Q: The target is a bacterial PIN domain-containing protein: MSLILDAGALIAVERGDRDTAAVIEAARQQEQRVVFVPAGVVGQVWRGGGRQARLARLLHARGVVVEPLTDIGARAAGVLCGSAGTTDVVDASVVLAARRHRATVVSSDRGDLQILDPRLLLVDC

The starting minibinder is: EPDDDDGFFDDLLDSMTAAELRSLARTLISLARQMPDDSPENREFKRGLRKVALRVLKAARAKAARDGDDSA

In silico complex, binder last:
């Protein structure tokens, strides 16, 4: 099963959280499985300092793909936000990535994502 | 292809004690038990969690041997 990582998952990796790293590793070991990170999620977390070595290593790791937010993707995220009554386009892009890839989301904000889609498959970090 | 070529996970394991590694392996087995296995994709991921748990236990044994701790 492929994974989608949200900001909470990236922060957990940055601080060296062992459970989150192990879940990501389990996905990376699967042939033809990809760990996706929506580019907006990177933007929420990346600051460029020396404390982000673990995050940098994750983002360059085999089987980890940062997905750009395209115009079509952004409009779809906006529609989902409108329907759910929220403004968090990045969370909406996480939900849409999970739908496209039939993936499980690694998140620290289960409740927020469930407002957008209560049927998401989630692993709490 | 070995996962140690990018160092993402192996660097974390190197920073842990044998006891911490055993605790991590138990956590991974528990997560694997909790996840639904109602699809081939979920069953494959549960196998992945168990495989990582075995890698973690192997690292724990190597760490214990390096420290000379052959009991408890």
């Amino acid at each position: 099963m492929s994974l989608i990582l949200d900001a909470g998952a990236l922060i957990a990796v940055e601080r060296g959280d062992r459970d989150t790293a192990a879940v990501i590793e389990a996905a990376r070991q699967q042939e033809q499985r990809v760990v996706f990170v929506p580019a907006g999620v990177v933007g929420q977390v990346w600051r460029g300092g020396g404390r982000q070595a673990r995050l940098a290593r994750l983002l360059h790791a085999r089987g980890v793909v940062v997905e750009p937010l395209t115009d079509i993707g952004a409009r779809a995220a906006g529609v989902l936000c409108g329907s759910a009554g929220t403004t968090d386009v990045v969370d909406a892009s996480v939900v849409l990535a999970a739908r496209r890839h039939r993936a499980t989301v690694v998140s620290s904000d289960r409740g927020d994502l469930q407002i957008l889609d209560p049927r998401l498959l989630l692993v709490d970090c | 292809e070995p996962d140690d070529d990018d160092g993402f996970f192996d660097d974390l394991l190197d920073s842990m004690t044998a006891a911490e590694l055993r605790s991590l392996a138990r956590t991974l087995i528990s997560l694997a038990r909790q996840m639904p296995d109602d699809s081939p994709e979920n069953r494959e991921f549960k196998r992945g969690l168990r495989k990582v748990a075995l890698r973690v236990l192997k690292a724990a044994r190597a760490k214990a041997a390096r420290d000379g701790d052959d009991s408890a």

All structures and binding outcomes here are computed, and none has been tested experimentally.

If the binder's Leu12→Val and Thr27→His replacements are made together, is it predicted to be stronger or weaker?

A: Stronger. The starting design has no reliable placement, whereas now Val12 in helix 1 rests against target Arg18, and His27 in helix 2 against target Asp19. Neither replacement can be credited alone. Both carry forward into the parent, the best design so far.

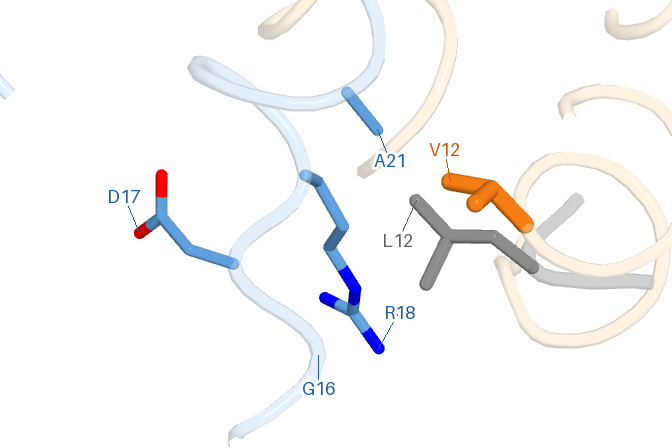
Leu12→Val near target Arg18 and Ala21, with the old side chain gray, the new one orange and target residues blue. Only one of the repeated predictions is pictured each time, with dashes for its possible hydrogen bonds; some don't hold up in repeat predictions, and the text doesn't count them.

Q: Up, down or flat: how do Glu20→Tyr and Val52→Arg affect predicted binding?

A: Far down, with no dependable pose, so the parent stays. Tyrosine cannot make Glu20's salt bridge to target Arg18. In helix 3, arginine may crowd Val52's place against target Glu25, Ala26 and Gln29.

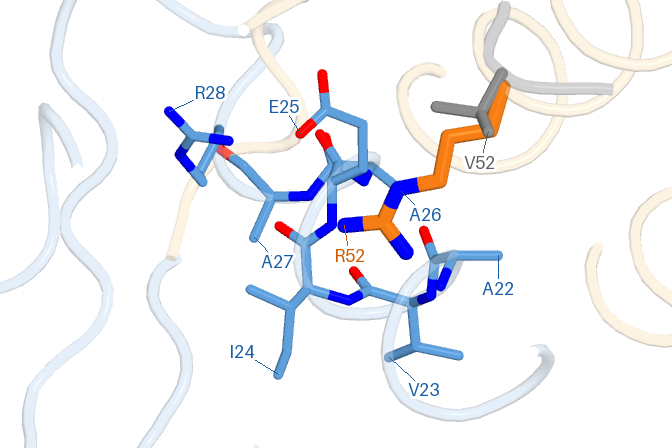
Val52→Arg, overlaid on the parent's pose, near target Glu25 and Ala26.

Q: Judge Gly48→Tyr: does modeled binding drop?

A: Yes, sharply, and the placement becomes uncertain. Gly48 in helix 3 only grazes target Ala26 and Gln29, but the gap is probably too narrow for a ring.

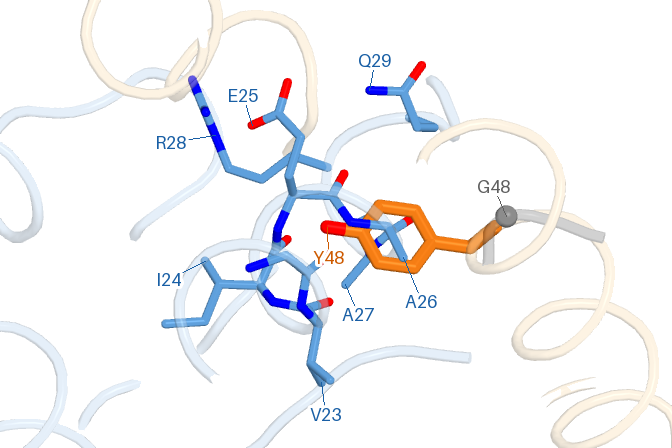
Gly48→Tyr, overlaid on the parent's pose, near target Ala26 and Gln29.

Q: Is binding expected to get worse or better with Phe8→Asn?

A: Much worse, with no settled pose. Phe8 in helix 1 nestles against target Ala21, Ile24, Arg28 and Leu58. Small, polar asparagine presumably cannot cover that largely hydrophobic patch.

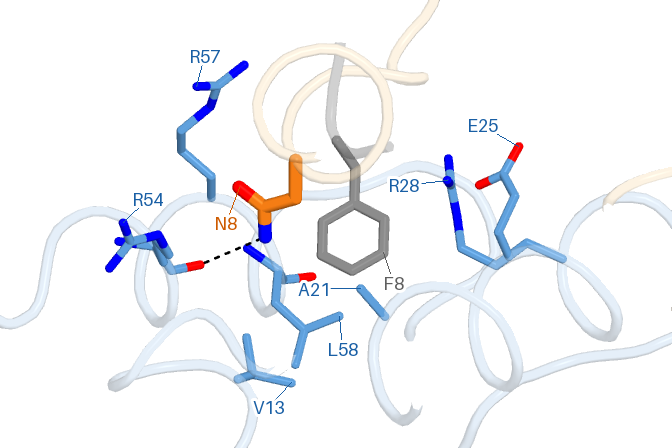
Phe8→Asn near target Ala21, Arg28 and Leu58.

Q: Would Asp6→Asn, Phe8→Pro, Met35→Phe and Arg55→Gln make a stronger or weaker predicted binder?

A: Far weaker, without a reliable fit. The Phe8 ring goes, as do the charges behind two salt bridges: Asp6 to target Arg28, and Arg55 to target Glu25. Met35, in a loop, only brushes target Thr104 and Val123. The blame cannot be divided.

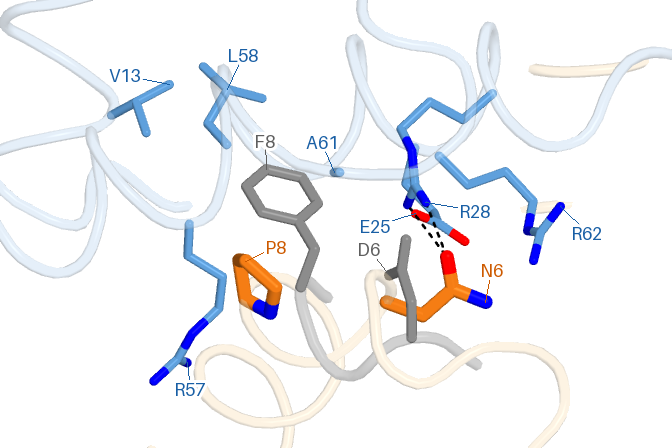
Phe8→Pro and Asp6→Asn near target Arg28, Leu58 and Arg62.

Q: Does Glu44→Phe send predicted binding up, down or nowhere?

A: It stays about flat, so the parent is kept. Glu44 in helix 3 hydrogen-bonds to the backbone of target Met1 and forms a salt bridge with target Arg33. Phenylalanine loses both but still lies against target Gln30 and Arg33, and its backbone hydrogen-bonds to Gln30. The trade seems roughly even.

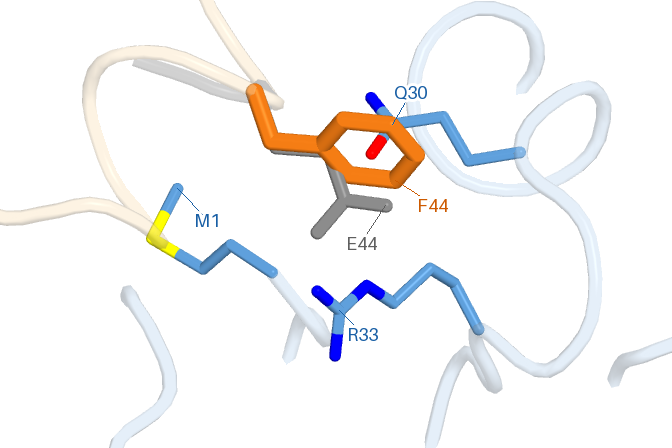
Glu44→Phe near target Met1, Gln30 and Arg33.

Q: Judge Gly7→Ala, Glu41→Lys, Phe45→Tyr and Leu49→Ile: does computed binding fall?

A: Yes, steeply, leaving no clear pose. Lysine reverses the charge that pairs with target Arg102, and tyrosine adds a hydroxyl where Phe45 meets target Met1, Leu3 and Ala27. Leu49 touches target Ala26, while Gly7 skims target Arg57. Any of these replacements could contribute.

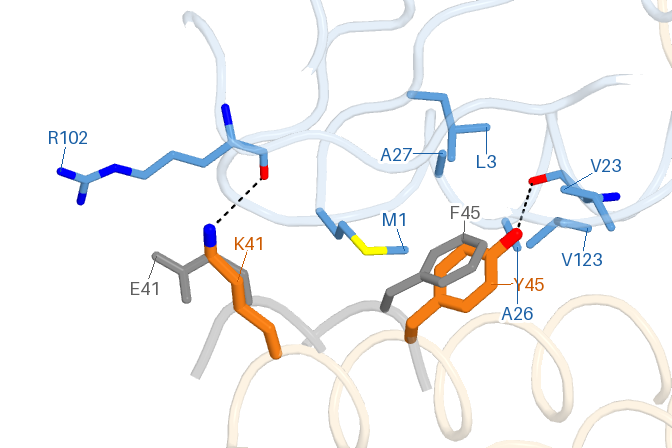
Phe45→Tyr and Glu41→Lys near target Met1, Ala27 and Arg102.

Q: Worse or better with Asp4→Met, Phe8→Trp, Leu24→Ile and Phe45→Asp?

A: Much worse in the prediction, with the placement unresolved. Tryptophan may overfill Phe8's site, and aspartate puts a charge in Phe45's nonpolar one. Leu24's fit against target Asp19 and Ala22 may also suffer, as may Asp4's faint contact with target Arg62.

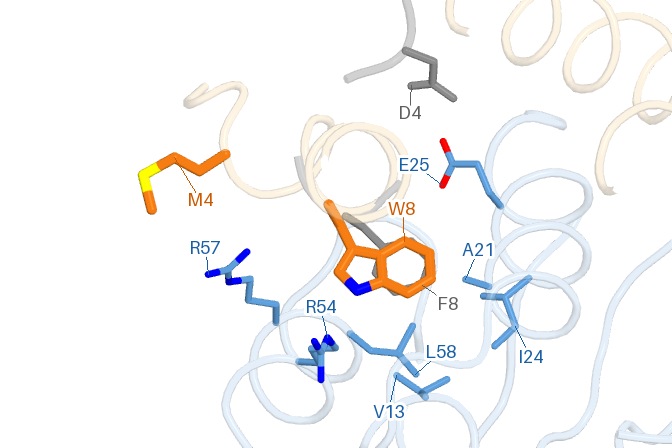
Phe8→Trp and Asp4→Met near target Ala21, Ile24 and Leu58.

Q: With Met16→Ile and Leu49→Val, would you expect a stronger or weaker binder?

A: Weaker, and its computed position is uncertain. Met16, in a loop, leans on target Arg18, and Leu49 on target Ala26. The replacements remain hydrophobic but branch closer to the backbone, perhaps falling short of those partners.

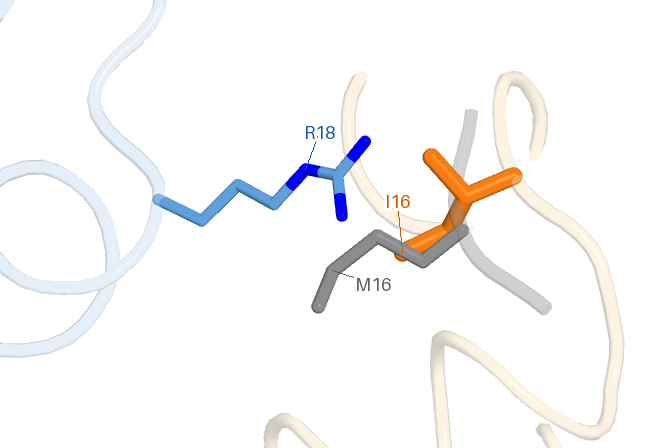
Met16→Ile near target Arg18.

Q: Up, down or flat for Phe9→Thr with Glu44→Asp?

A: Far down in the model, with no trustworthy pose. Threonine probably cannot span target Ala21, Ala22 and Glu25 as Phe9 does. Aspartate shortens the reach toward target Arg33, but since position 44 tolerates losing that salt bridge, the missing ring is the likelier cause.

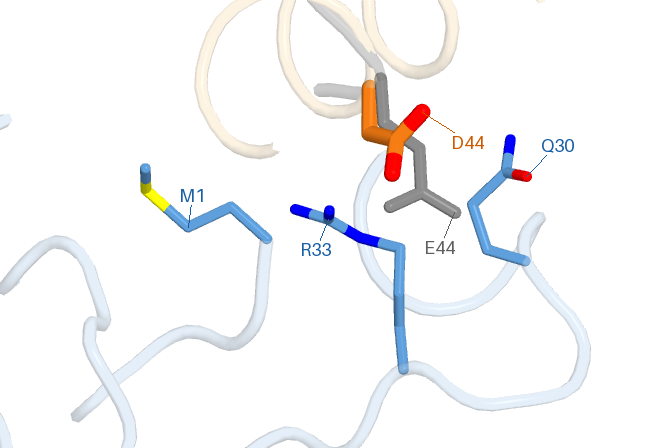
Glu44→Asp, overlaid on the parent's pose, near target Met1, Gln30 and Arg33.

Q: Judge Gly7→Gln, Asp11→Tyr, Glu41→Leu and Val52→Glu: does predicted binding drop?

A: Yes, heavily, and no pose is convincing. Asp11 and Glu41 give up the charges that pair with target Arg57 and Arg102, and position 7 gains bulk. Glu52 may also repel target Glu25. Their separate effects are unknown.

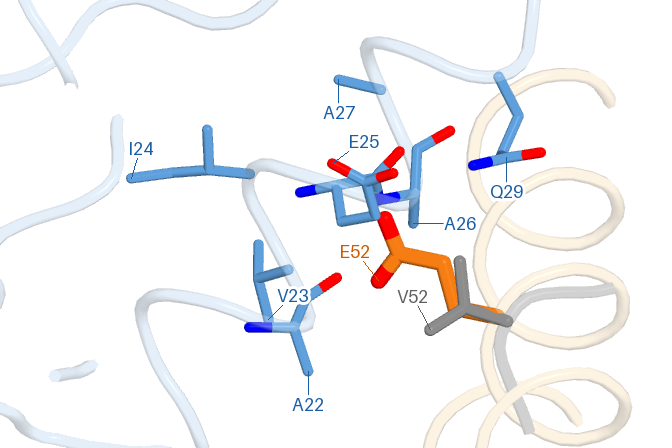
Val52→Glu, overlaid on the parent's pose, near target Glu25 and Ala26.

Q: Does modeled binding get worse or better with Asp6→Leu?

A: Worse, with no firm placement. Besides its salt bridge to target Arg28, this loop aspartate touches target Ala61 and makes hydrogen bonds with target Arg57 and Arg62. Leucine is similar in size but nonpolar, suggesting the carboxylate helps anchor the loop.

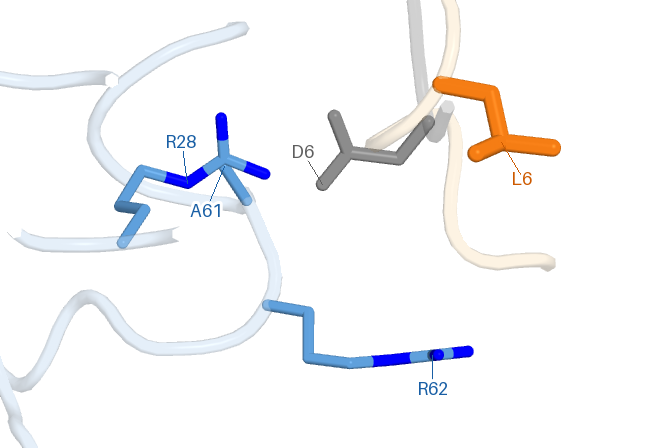
Asp6→Leu near target Arg28, Ala61 and Arg62.

Q: Is a variant with Glu20→Tyr, Glu41→Trp, Phe45→Met and Val52→Leu predicted to be stronger or weaker?

A: Weaker, and it cannot be placed reliably. The acids facing target Arg18 and Arg102 disappear, position 45 loses its ring, and position 52 grows beside target Ala26. Hydrophobic replacements apparently do not make up for the combined losses.

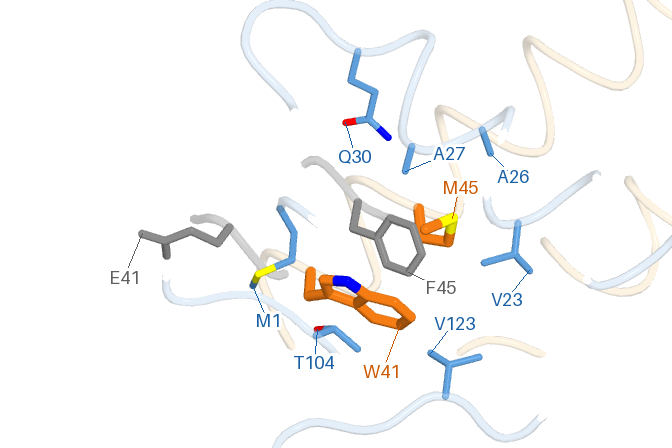
Phe45→Met and Glu41→Trp near target Met1, Ala26 and Ala27.

Q: Up, down or flat: what is computed for Glu41→Tyr with Phe45→Tyr?

A: Far down, with the pose in doubt. Both sit by target Met1, where an extra ring and two hydroxyls may fit poorly, and the acid paired with target Arg102 is gone. Neither replacement is tested alone.

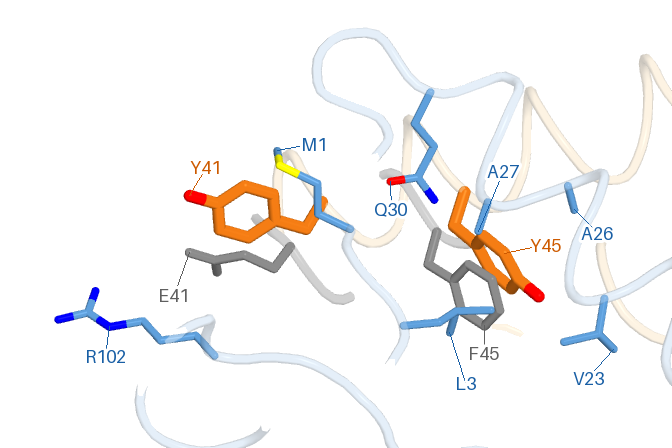
Phe45→Tyr and Glu41→Tyr near target Met1, Leu3 and Arg102.

Q: Judge Val12→Ile, His27→Tyr, Leu28→Arg and Met35→Lys: does expected binding fall?

A: Yes, greatly, with no clear placement. Arginine brings a charge to Leu28's nonpolar contact with target Ala22, a plausible culprit. However, the side chains facing target Arg18 and Asp19 also grow, and position 35 turns positive.

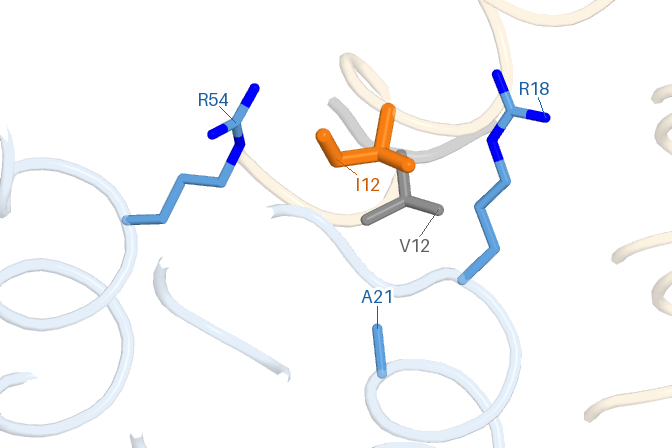
Val12→Ile, overlaid on the parent's pose, near target Arg18 and Ala21.

Q: Is predicted binding worse or better with His27→Arg?

A: Much better, and this becomes the parent. Histidine simply rests against target Asp19; arginine keeps that contact and adds a salt bridge, probably thanks to its reach and dependable positive charge. Helix 3 contacts shift too: the backbones of Glu44 and Gly48 gain hydrogen bonds to target Gln30 and Gln29 respectively, while Phe45 leaves target Ala27.

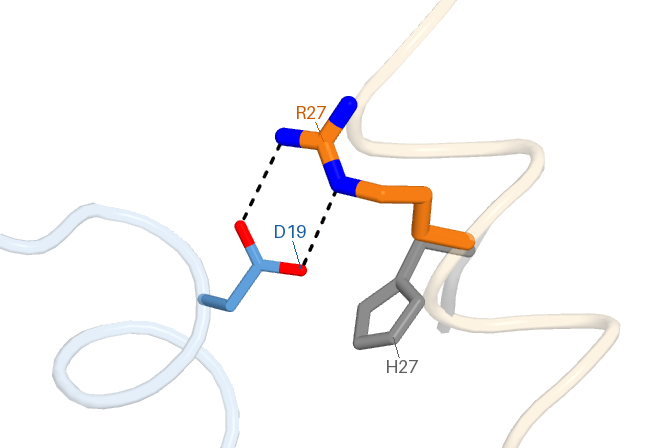
His27→Arg near target Asp19.

Q: If Asp11→Ser, Glu41→Asp, Glu44→Asp and Gly48→Ala are made, is the predicted binder stronger or weaker?

A: Stronger, and all four carry forward. Asp41 keeps its predecessor's contact with target Met1, adding a hydrogen bond to that residue's backbone and a salt bridge to target Arg33. Ala48 loses the hydrogen bond to target Gln29 but tucks against target Ala26 and Gln30, suggesting room for a methyl group. Ser11 gives up the salt bridge to target Arg57, and Asp44 loses its hydrogen bonds, only grazing target Gln30. The gain belongs to the combination.

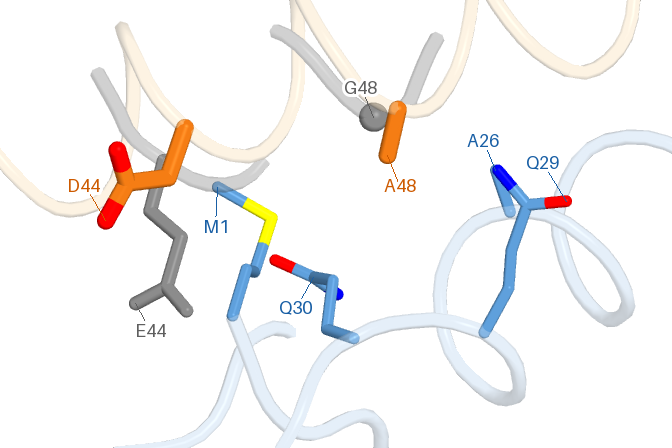
Gly48→Ala and Glu44→Asp near target Met1, Ala26 and Gln30.

Q: Up, down or flat for Pro2→Ile?

A: About flat in the prediction, so the parent stays. Neither residue at this loop position makes lasting contact with the target.

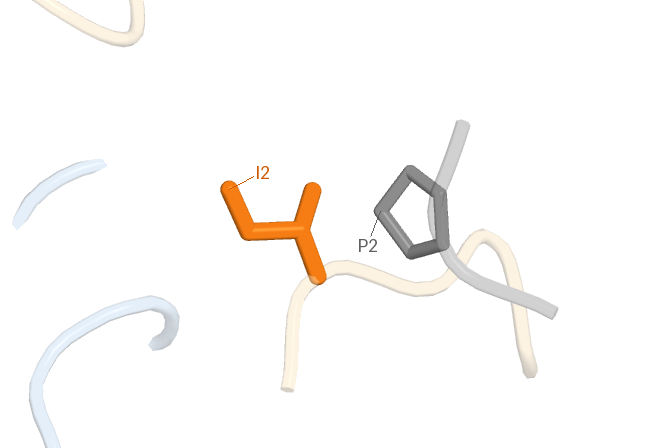
Pro2→Ile, with the parent overlaid on the new pose and no target residue close enough to draw.

Q: Which design is best overall?

A: The one carrying Ser11, Val12, Arg27, Asp41, Asp44 and Ala48. It has a well-defined modeled interface and is predicted to bind far better than the starting design: EPDDDDGFFDSVLDSMTAAELRSLARRLISLARQMPDDSPDNRDFKRALRKVALRVLKAARAKAARDGDDSA

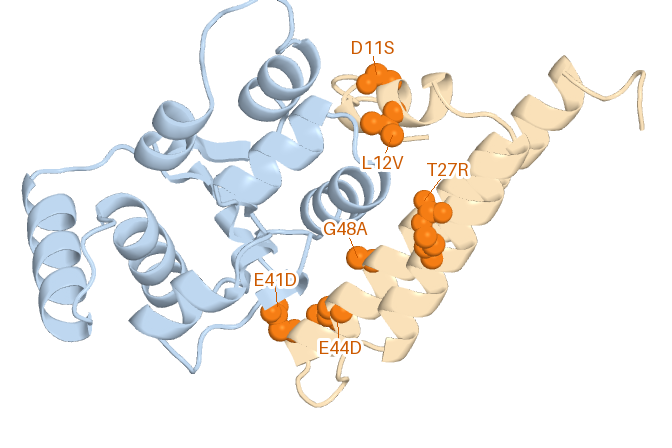
The final complex, with the target pale blue, the binder pale orange and side chains that differ from the start as orange spheres.

Q: What does this target want from a binder?

A: The predictions favor hydrophobic side chains along the target helix bearing Ala21, Ala22 and Ala26. On the binder, that means phenylalanine at 8, 9 and 45, leucine at 28 and 49, and compact Ala48 and Val52. Val12, Met16 and Leu24 gather around target Arg18.

They also favor complementary charges around this core: acids at binder positions 6, 20 and 41 for target Arg28, Arg18 and Arg33, and arginines at 27 and 55 for target Asp19 and Glu25. Single replacements support Asp6, Phe8 and Arg27; most other preferences rest on contacts and combined changes. Binder positions 2 and 44 appear more forgiving.

The predictions argue against a large ring at 48, a small polar residue at 8 and a nonpolar one at 6. Less certainly, they suggest avoiding charges in the hydrophobic core and the loss of the acids at 20 and 41.